Biochemist: The target is a bacterial HTH arsR-type domain-containing protein: MQARATGPTIDDVFHALGDPTRRAIVERLSQRPESMSDLAAPFDMSLAAVGQHVQVLERSGLVRTEKIGRTRTCEINPLGMALARQWLEARRRLWETRFDRLADFLGENEDGAD

The starting nanobody, numbered sequentially along its chain, is: QVQLQESGGGLVQAGGSLRLSCAASGTISIDDVMGWYRQAPGKEREFVATILTNGEKLYADSVKGRFTISRDNAKNTVYLQMNSLKPEDTAVYYCAVVRPTYSLSLDNPHYWGQGTQVTVSS

Predicted starting complex, target first:
């Protein structure tokens, strides 16, 4: 059984961010929420094409959208972004611990500090 | 297998305070994220608050400034201090765990407690 049954995975996040347009969308939305039409303008893309990118970002949990009247507003999903950030930070801490132990071992050909 | 036990619910008048506790037992991963959710009658379950492993706290907009989450890692316990309670805070409050190795969504916790009723009278 796969762990994927209950929501997006880190694989979904990396897939979503593997596209330069989607990274640029995330960078803009990190500053403020924007409508779909405002997002489309700087990319010289149709509203439909930008919508497909936003849908991928939404399914990954990094972005959320809300329809207010006839306008669809996009913004960073702070809950999804925070957990992805925690996942990456936890991996960094594990690697730092492993490197510290390796450096101690390699810096000493014996027990003790060198 | 994670088991969650909430406590601290009850009846309180508007403007009052309650403190909820949730103790986790069983197989707890260091990456697990504990949080609080609530479900009012006739409504969908919604996120209330969580505390990340680095200590960062996240809150639903509706409770910011009134609720405070905290954690005792030694006891695998999280707390929710609820101040300035309003009748719209009336709900069953659930403790929940998100296990990031399963998924990265705080919207879909993987383990749930039984819930504790909080009722705020006007």
């Amino acid at each position: 059984m796969q762990a994927r049954a209950t929501g997006p995975t880190i694989d979904d996040v990396f897939h979503a961010l593997g596209d330069p347009t989607r990274r640029a969308i995330v960078e803009r939305l990190s500053q403020r929420p924007e409508s779909m039409s405002d997002l489309a303008a700087p990319f010289d893309m149709s509203l439909a094409a930008v919508g497909q990118h936003v849908q991928v970002l939404e399914r990954s949990g990094l972005v959320r959208t809300e329809k207010i009247g006839r306008t669809r507003t996009c913004e960073i999903n702070p809950l999804g972004m925070a957990l992805a950030r925690q996942w990456l930070e936890a991996r960094r801490r594990l690697w730092e611990t492993r490197f510290d132990r390796l450096a101690d071992f390699l810096g000493e050909n014996e027990d003790g500090a060198d | 297998q994670v088991q969650l036990q909430e406590s601290g619910g009850g009846l309180v008048q508007a403007g009052g305070s309650l403190r909820l506790s949730c103790a986790a037992s069983g197989t707890i991963s260091i990456d697990d994220v504990m949080g609080w959710y609530r479900q009012a009658p006739g409504k969908e379950r919604e996120f209330v608050a969580t505390i990340l492993t680095n200590g960062e706290k996240l809150y639903a907009d509706s409770v910011k400034g009134r609720f405070t989450i905290s954690r005792d890692n030694a006891k695998n316990t999280v707390y929710l201090q609820m101040n300035s309670l309003k009748p719209e805070d009336t709900a069953v409050y659930y403790c929940a765990v998100v296990r990031p190795t399963y998924s990265l969504s705080l919207d879909n916790p993987h383990y749930w407690g039984q819930g504790t009723q909080v009722t705020v009278s006007s």

Structural biologist: Every structure and every gain, loss or tie here is computed rather than measured.

Biochemist: The first round changes Pro100 in the binder's CDR3. The starting design has no reliable placement on the target, so its contacts are unknown. Does P100Y help or hurt?

Structural biologist: It is predicted to hurt. The variant cannot be placed reliably either, so no contacts explain why.

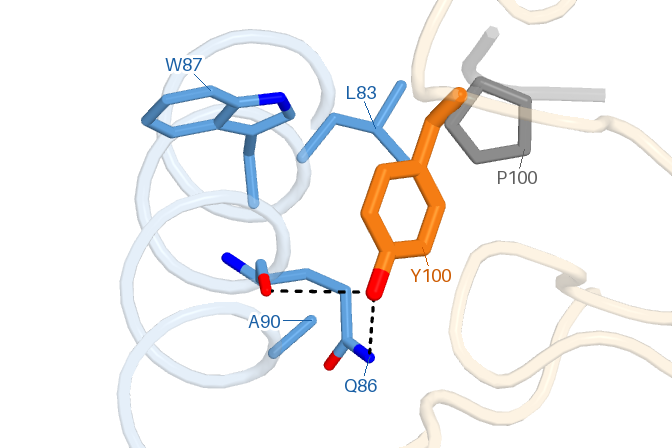
P100Y, with the old side chain gray, the new one orange, and target Leu83, Gln86, Trp87 and Ala90 blue. Dashes in these pictures mark polar contacts in a single prediction; the description keeps to bonds found in a majority of the models.

Biochemist: Next door, binder Thr101 also lacks known contacts. Is the T101L variant a weaker or stronger partner?

Structural biologist: Weaker, the prediction suggests. Again there is no dependable complex to interpret.

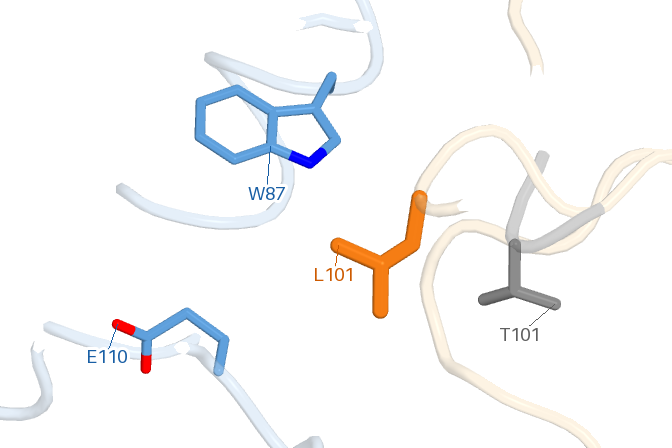
T101L, with target Trp87 and Glu110.

Biochemist: I30F in CDR1 comes with P100L, both at positions without known contacts. Which bin: stronger binder, weaker binder or no change?

Structural biologist: A far stronger predicted binder, and the new parent. Binder Phe30 rests against target Ala90 and Arg93, with a backbone hydrogen bond to Gln86. Binder Leu100 meets target Leu83, Gln86 and Trp87. These hydrophobic side chains plausibly anchor both loops along one helix, though I cannot divide the credit.

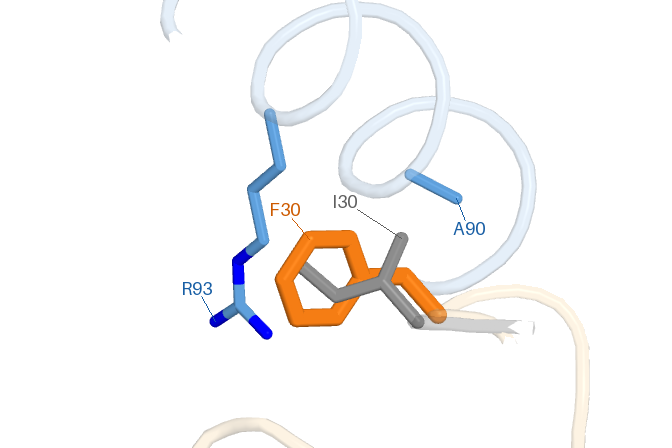
I30F, with target Ala90 and Arg93 and the old binder overlaid on the new pose.

Biochemist: Binder Ser103 in CDR3 hydrogen-bonds to the backbone of target Thr6. Briefly, what is the expected effect of S103G?

Structural biologist: It is expected to diminish binding. Glycine makes no consistent contact, and the binder shifts. Added loop flexibility may contribute, alongside the lost bond.

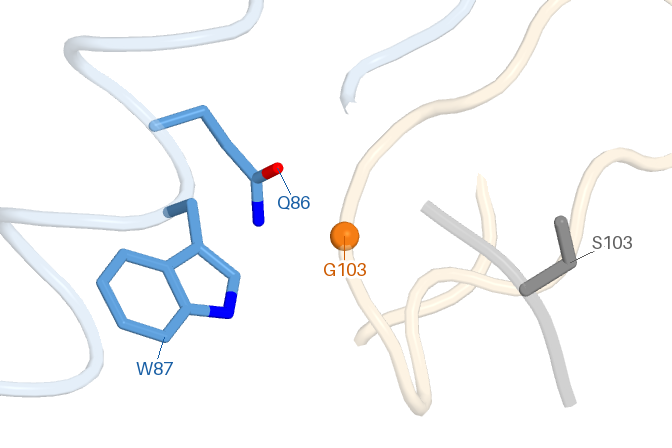
S103G, with target Gln86 and Trp87 and the old binder overlaid on the new pose.

Biochemist: Say we introduce N54Q and S105V. Asn54 in CDR2 grazes target Arg85 and Arg93, while Ser105 in CDR3 skims target Thr6, Pro8 and Leu83. Gain, loss or no real change?

Structural biologist: A large predicted loss, leaving no reliable placement. Either larger side chain could crowd the interface, but such light contacts do not settle the cause.

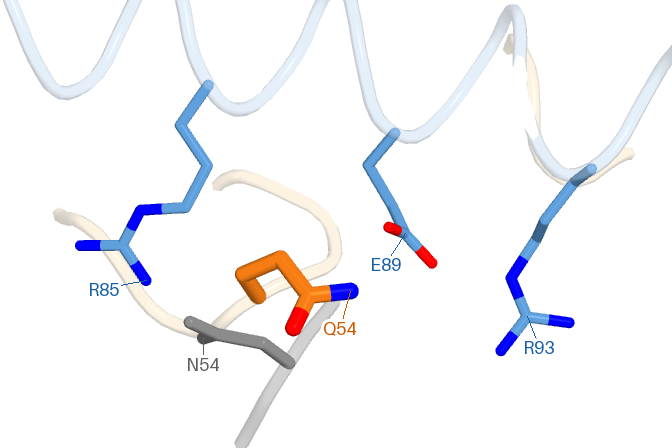
N54Q, with target Arg85, Glu89 and Arg93.

Biochemist: Binder Thr101 now just brushes target Trp87. Would T101G hurt the binder's grip?

Structural biologist: No, it improves the predicted grip and becomes the parent. The Gly101 backbone hydrogen-bonds to target Trp87, perhaps because removing the side chain lets the loop approach differently. Binder Asn54, Leu58 and Tyr102 gain packing against target Glu89, Ala82 and Thr9, respectively. In exchange, binder Phe30 and Ser103 lose their hydrogen bonds, and Leu100 loses its contact with target Trp87.

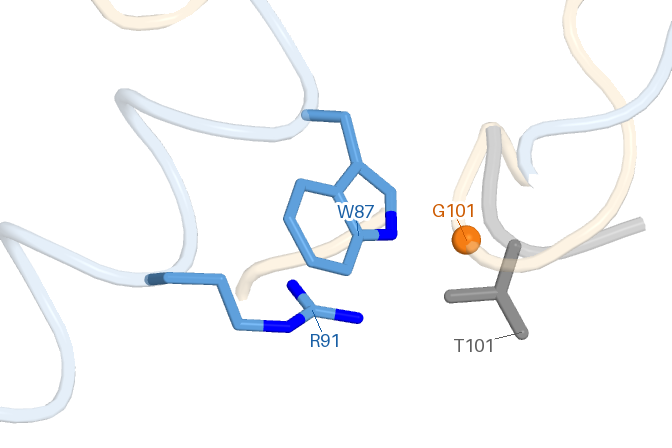
T101G, with target Trp87 and Arg91.

Biochemist: Leu52 in CDR2 lies against target Ala82 and Gln86. Does L52P help or hurt?

Structural biologist: It hurts predicted binding badly, and the binder's position becomes uncertain. Proline restricts the backbone and removes its amide hydrogen, which may distort CDR2.

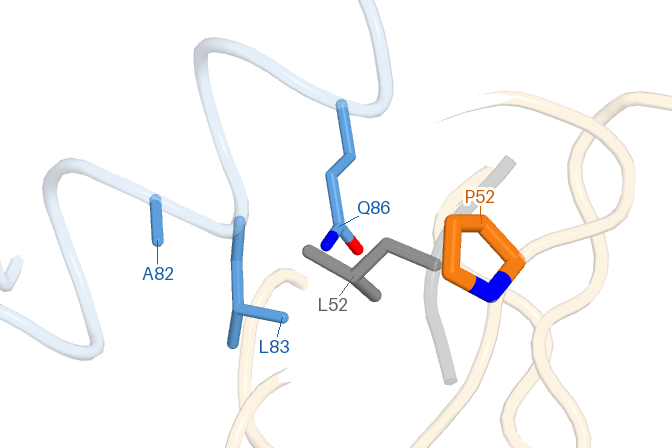
L52P, with target Ala82, Leu83 and Gln86.

Biochemist: L52I replaces that same leucine against target Ala82 and Gln86. A weaker or stronger partner?

Structural biologist: Much weaker, as modelled, although isoleucine keeps both contacts. Binder Phe30 regains its bond to target Gln86, and binder Val33 and Leu58 gain packing. However, binder Phe30 loses target Leu94, and binder Asn54 loses target Glu89. That trade does not explain so large a drop; leucine's particular shape may matter.

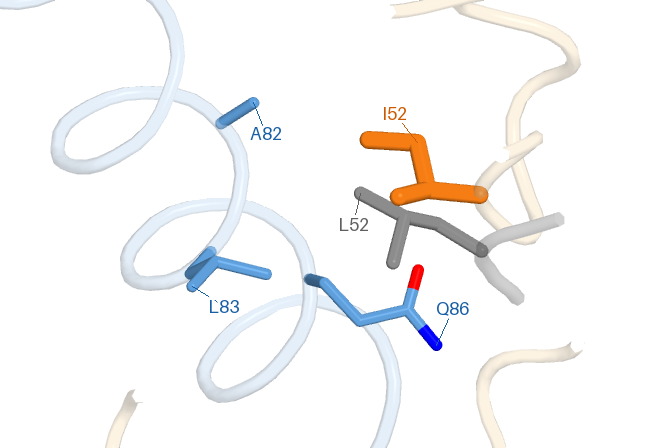
L52I, with target Ala82, Leu83 and Gln86.

Biochemist: Binder Phe30 currently rests on target Arg93 and Leu94. Where does the reversion F30I belong: stronger, weaker or no change?

Structural biologist: Essentially no predicted change, so the parent keeps phenylalanine. Isoleucine covers target Ala90 and Leu94, suggesting that either hydrophobic side chain serves. This also hints that P100L matters more in the earlier pair, though the background now differs.

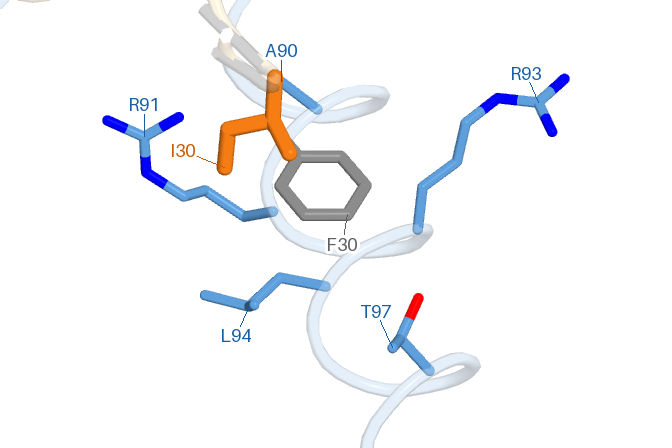
F30I, with target Ala90, Arg93 and Leu94.

Biochemist: Binder Leu100 contacts target Leu83 and Gln86. Binder Tyr102 lies against target Thr9 and Asp11, hydrogen-bonds to Asp11 and pairs backbones with Ile10. What should I expect from L100G with Y102T?

Structural biologist: Expect sharply diminished binding, with no trustworthy placement. Shrinking both side chains probably removes much of the surface CDR3 buries, but neither change is isolated.

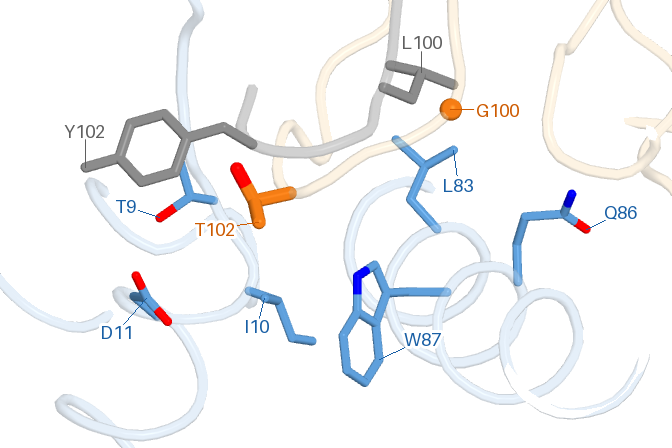
L100G and Y102T, with target Thr9, Ile10, Asp11, Leu83, Gln86 and Trp87.

Biochemist: Binder Ser103 now only skims target Thr6, Pro8 and Thr9. Suppose it becomes alanine, S103A: gain, loss or no real change?

Structural biologist: No real change is predicted, and serine stays. Alanine brushes target Pro8 and Thr9, while binder Val33 picks up target Gln86. The hydroxyl seems dispensable in this parent, which fits flexibility being glycine's drawback at this position.

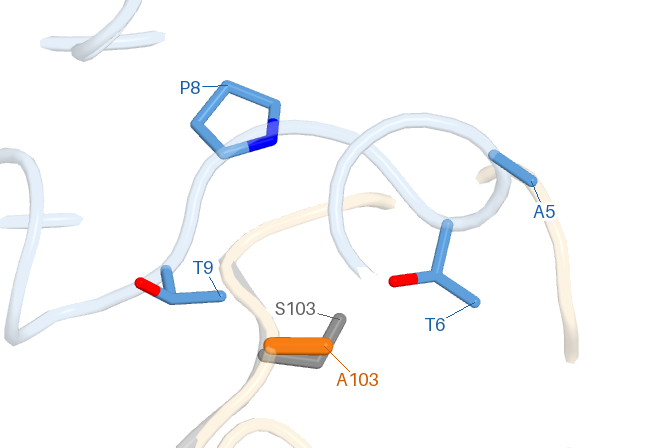
S103A, with target Ala5, Thr6, Pro8 and Thr9.

Biochemist: In CDR3, Ser105 lightly contacts target Thr6, Pro8 and Leu83, while binder Asn108 hydrogen-bonds to that threonine. Would S105N with N108S hurt the grip?

Structural biologist: Yes, the predicted grip weakens greatly, and no clear binding arrangement remains. Serine may be too short to preserve the bond, or asparagine too bulky at binder position 105.

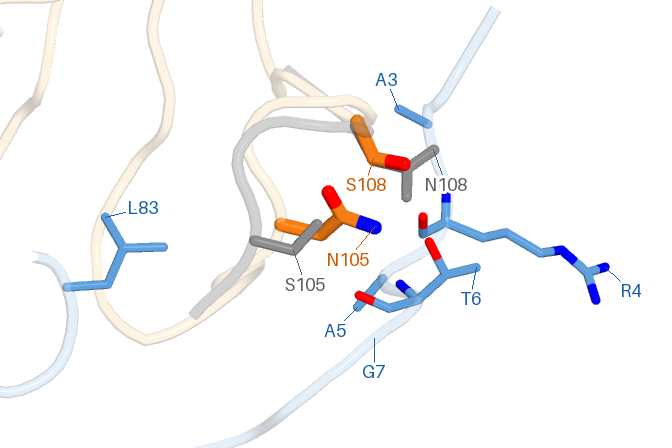
S105N and N108S overlaid on the earlier design's pose, with target Ala5, Thr6, Gly7 and Leu83.

Biochemist: F30H changes the binder ring on target Arg93 and Leu94, and S105A changes the serine near target Thr6, Pro8 and Leu83. Does the pair help or hurt?

Structural biologist: It hurts severely in the prediction, leaving the complex unresolved. Histidine is more polar than phenylalanine or isoleucine and may suit that patch poorly. Yet all three pairs that alter binder Ser105 fare badly, so that serine could matter more than its contacts suggest.

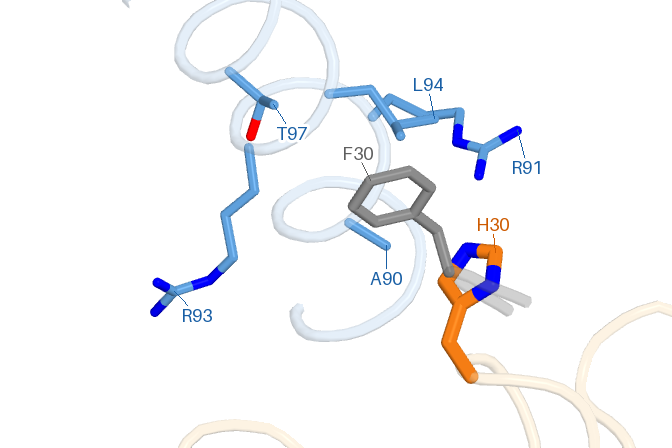
F30H, with target Ala90, Arg93 and Leu94.

Biochemist: Val33 in CDR1 grazes target Gln86. Thr53 in CDR2 hydrogen-bonds to that glutamine through both backbone and side chain, and leans on target Glu89 and Arg93. Do V33Y and T53S make a weaker or stronger partner?

Structural biologist: Far weaker, by prediction, with no dependable placement. Tyrosine might overcrowd the space beside target Gln86, or losing threonine's methyl group might loosen CDR2.

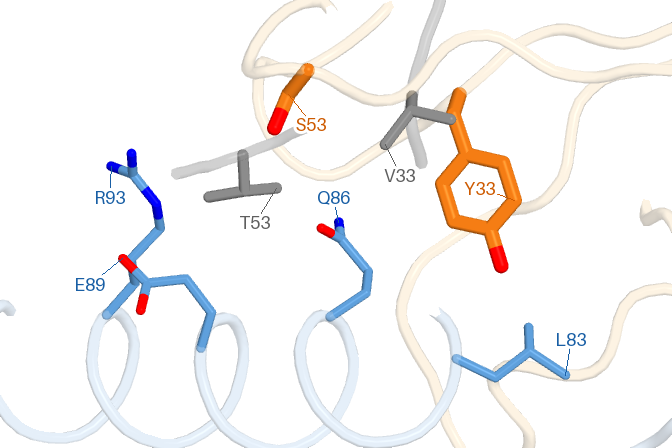
V33Y and T53S, with target Leu83, Gln86, Glu89 and Arg93.

Biochemist: Binder Ser103 skims target Thr6, Pro8 and Thr9. Binder Leu104 pairs backbones with target Pro8 and nestles against Thr9, Ile10 and Leu83. Sort S103R with L104N: stronger, weaker or no change?

Structural biologist: A much weaker predicted binder, which cannot be positioned with confidence. Polar asparagine probably suits leucine's largely hydrophobic site poorly, although the bulky, charged arginine could also contribute.

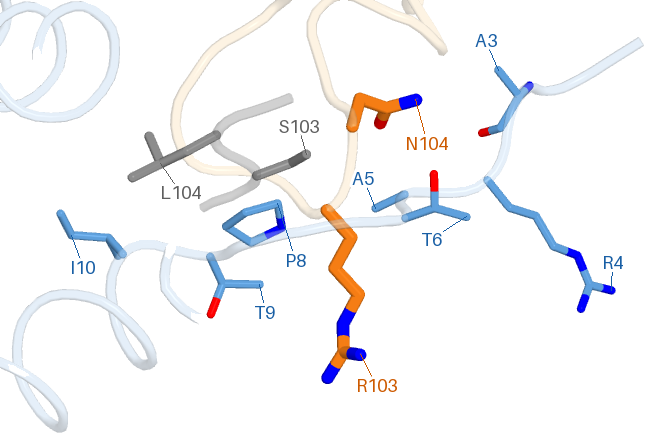
S103R and L104N overlaid on the earlier design's pose, with target Thr6, Pro8, Thr9 and Ile10.

Biochemist: In CDR2, Asn54 touches target Glu89, and binder Leu58 touches target Ala82. In short, what is the expected effect of N54S with L58I?

Structural biologist: It is expected to diminish binding greatly. The serine only brushes target Gln86, and the isoleucine meets target Leu79. Binder Val33 and Leu104 gain packing, but Gly101 and Tyr102 lose their backbone hydrogen bonds, and the tyrosine leaves target Thr9. Altering CDR2 may therefore disturb how CDR3 sits.

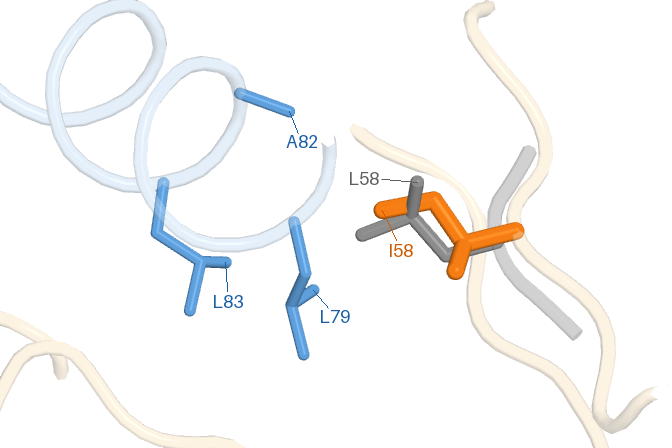
L58I, with target Leu79, Ala82 and Leu83.

Biochemist: Say we introduce T53D and L58W. Binder Thr53 bonds to target Gln86 and contacts Glu89 and Arg93, while binder Leu58 rests on target Ala82. Gain, loss or no real change?

Structural biologist: A predicted gain, and both changes are kept. Binder Asp53 forms a salt bridge with target Arg85 and packs against Gln86, retaining the backbone bond. Binder Trp58 covers target Pro78 and Leu79. Charge pairing and a broader hydrophobic surface could each help, but their shares are unknown.

Elsewhere, binder Phe30 regains its bond to target Gln86, binder Asp31 reaches target Ala90, and binder Asn54 trades target Glu89 for Arg85. Binder Glu56 loses its own salt bridge to that arginine, and binder Leu52 leaves target Gln86.

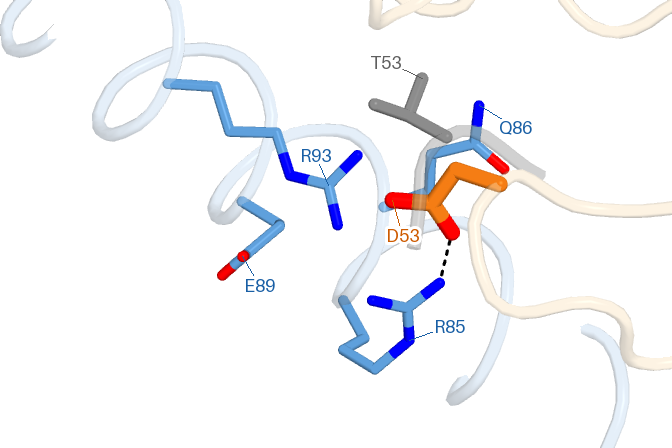
T53D, with target Arg85, Gln86, Glu89 and Arg93.

Biochemist: Which design is best overall?

Structural biologist: That one, carrying I30F, T53D, L58W, P100L and T101G. It is predicted to bind far better than the start, with a confidently modelled interface. Its sequence is: QVQLQESGGGLVQAGGSLRLSCAASGTISFDDVMGWYRQAPGKEREFVATILDNGEKWYADSVKGRFTISRDNAKNTVYLQMNSLKPEDTAVYYCAVVRLGYSLSLDNPHYWGQGTQVTVSS

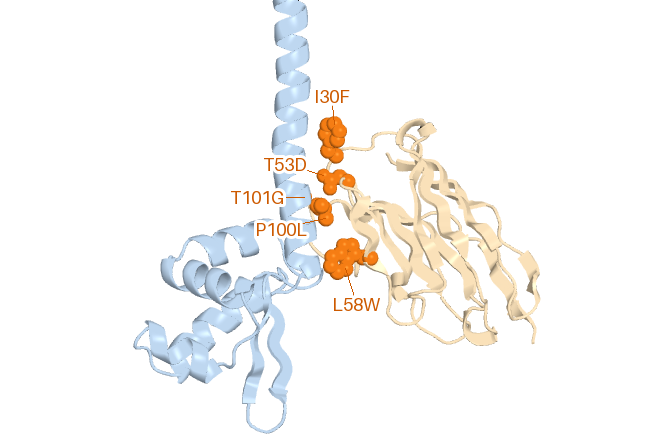
The final complex, with the target pale blue, the binder pale orange and side chains that differ from the start as orange spheres.

Biochemist: What does this target want from a binder?

Structural biologist: The predictions favor hydrophobic coverage of the target's helical stretch from Pro78 to Leu94. Binder Leu100, Leu104 and Leu106 gather around target Leu83, with Leu104 also pairing backbones with target Pro8. Binder position 30 takes phenylalanine or isoleucine at one end, Trp58 covers the other, and position 52 prefers leucine to isoleucine or proline.

They also favor glycine at binder position 101, and the best design sets acidic side chains against arginines: binder Asp53 with target Arg85, and binder Asp31 with target Arg91. Support for binder Asp53 and Trp58 comes only as a pair.

In the binder, the predictions argue against tyrosine at 100 and leucine at 101, at least in the starting design, and against glycine at 103, where serine or alanine serves. More tentatively, because the evidence comes from paired changes, they discourage shrinking Leu100 or Tyr102, making positions 30 or 104 polar, enlarging Val33, and replacing Asn54, Ser105 or Asn108.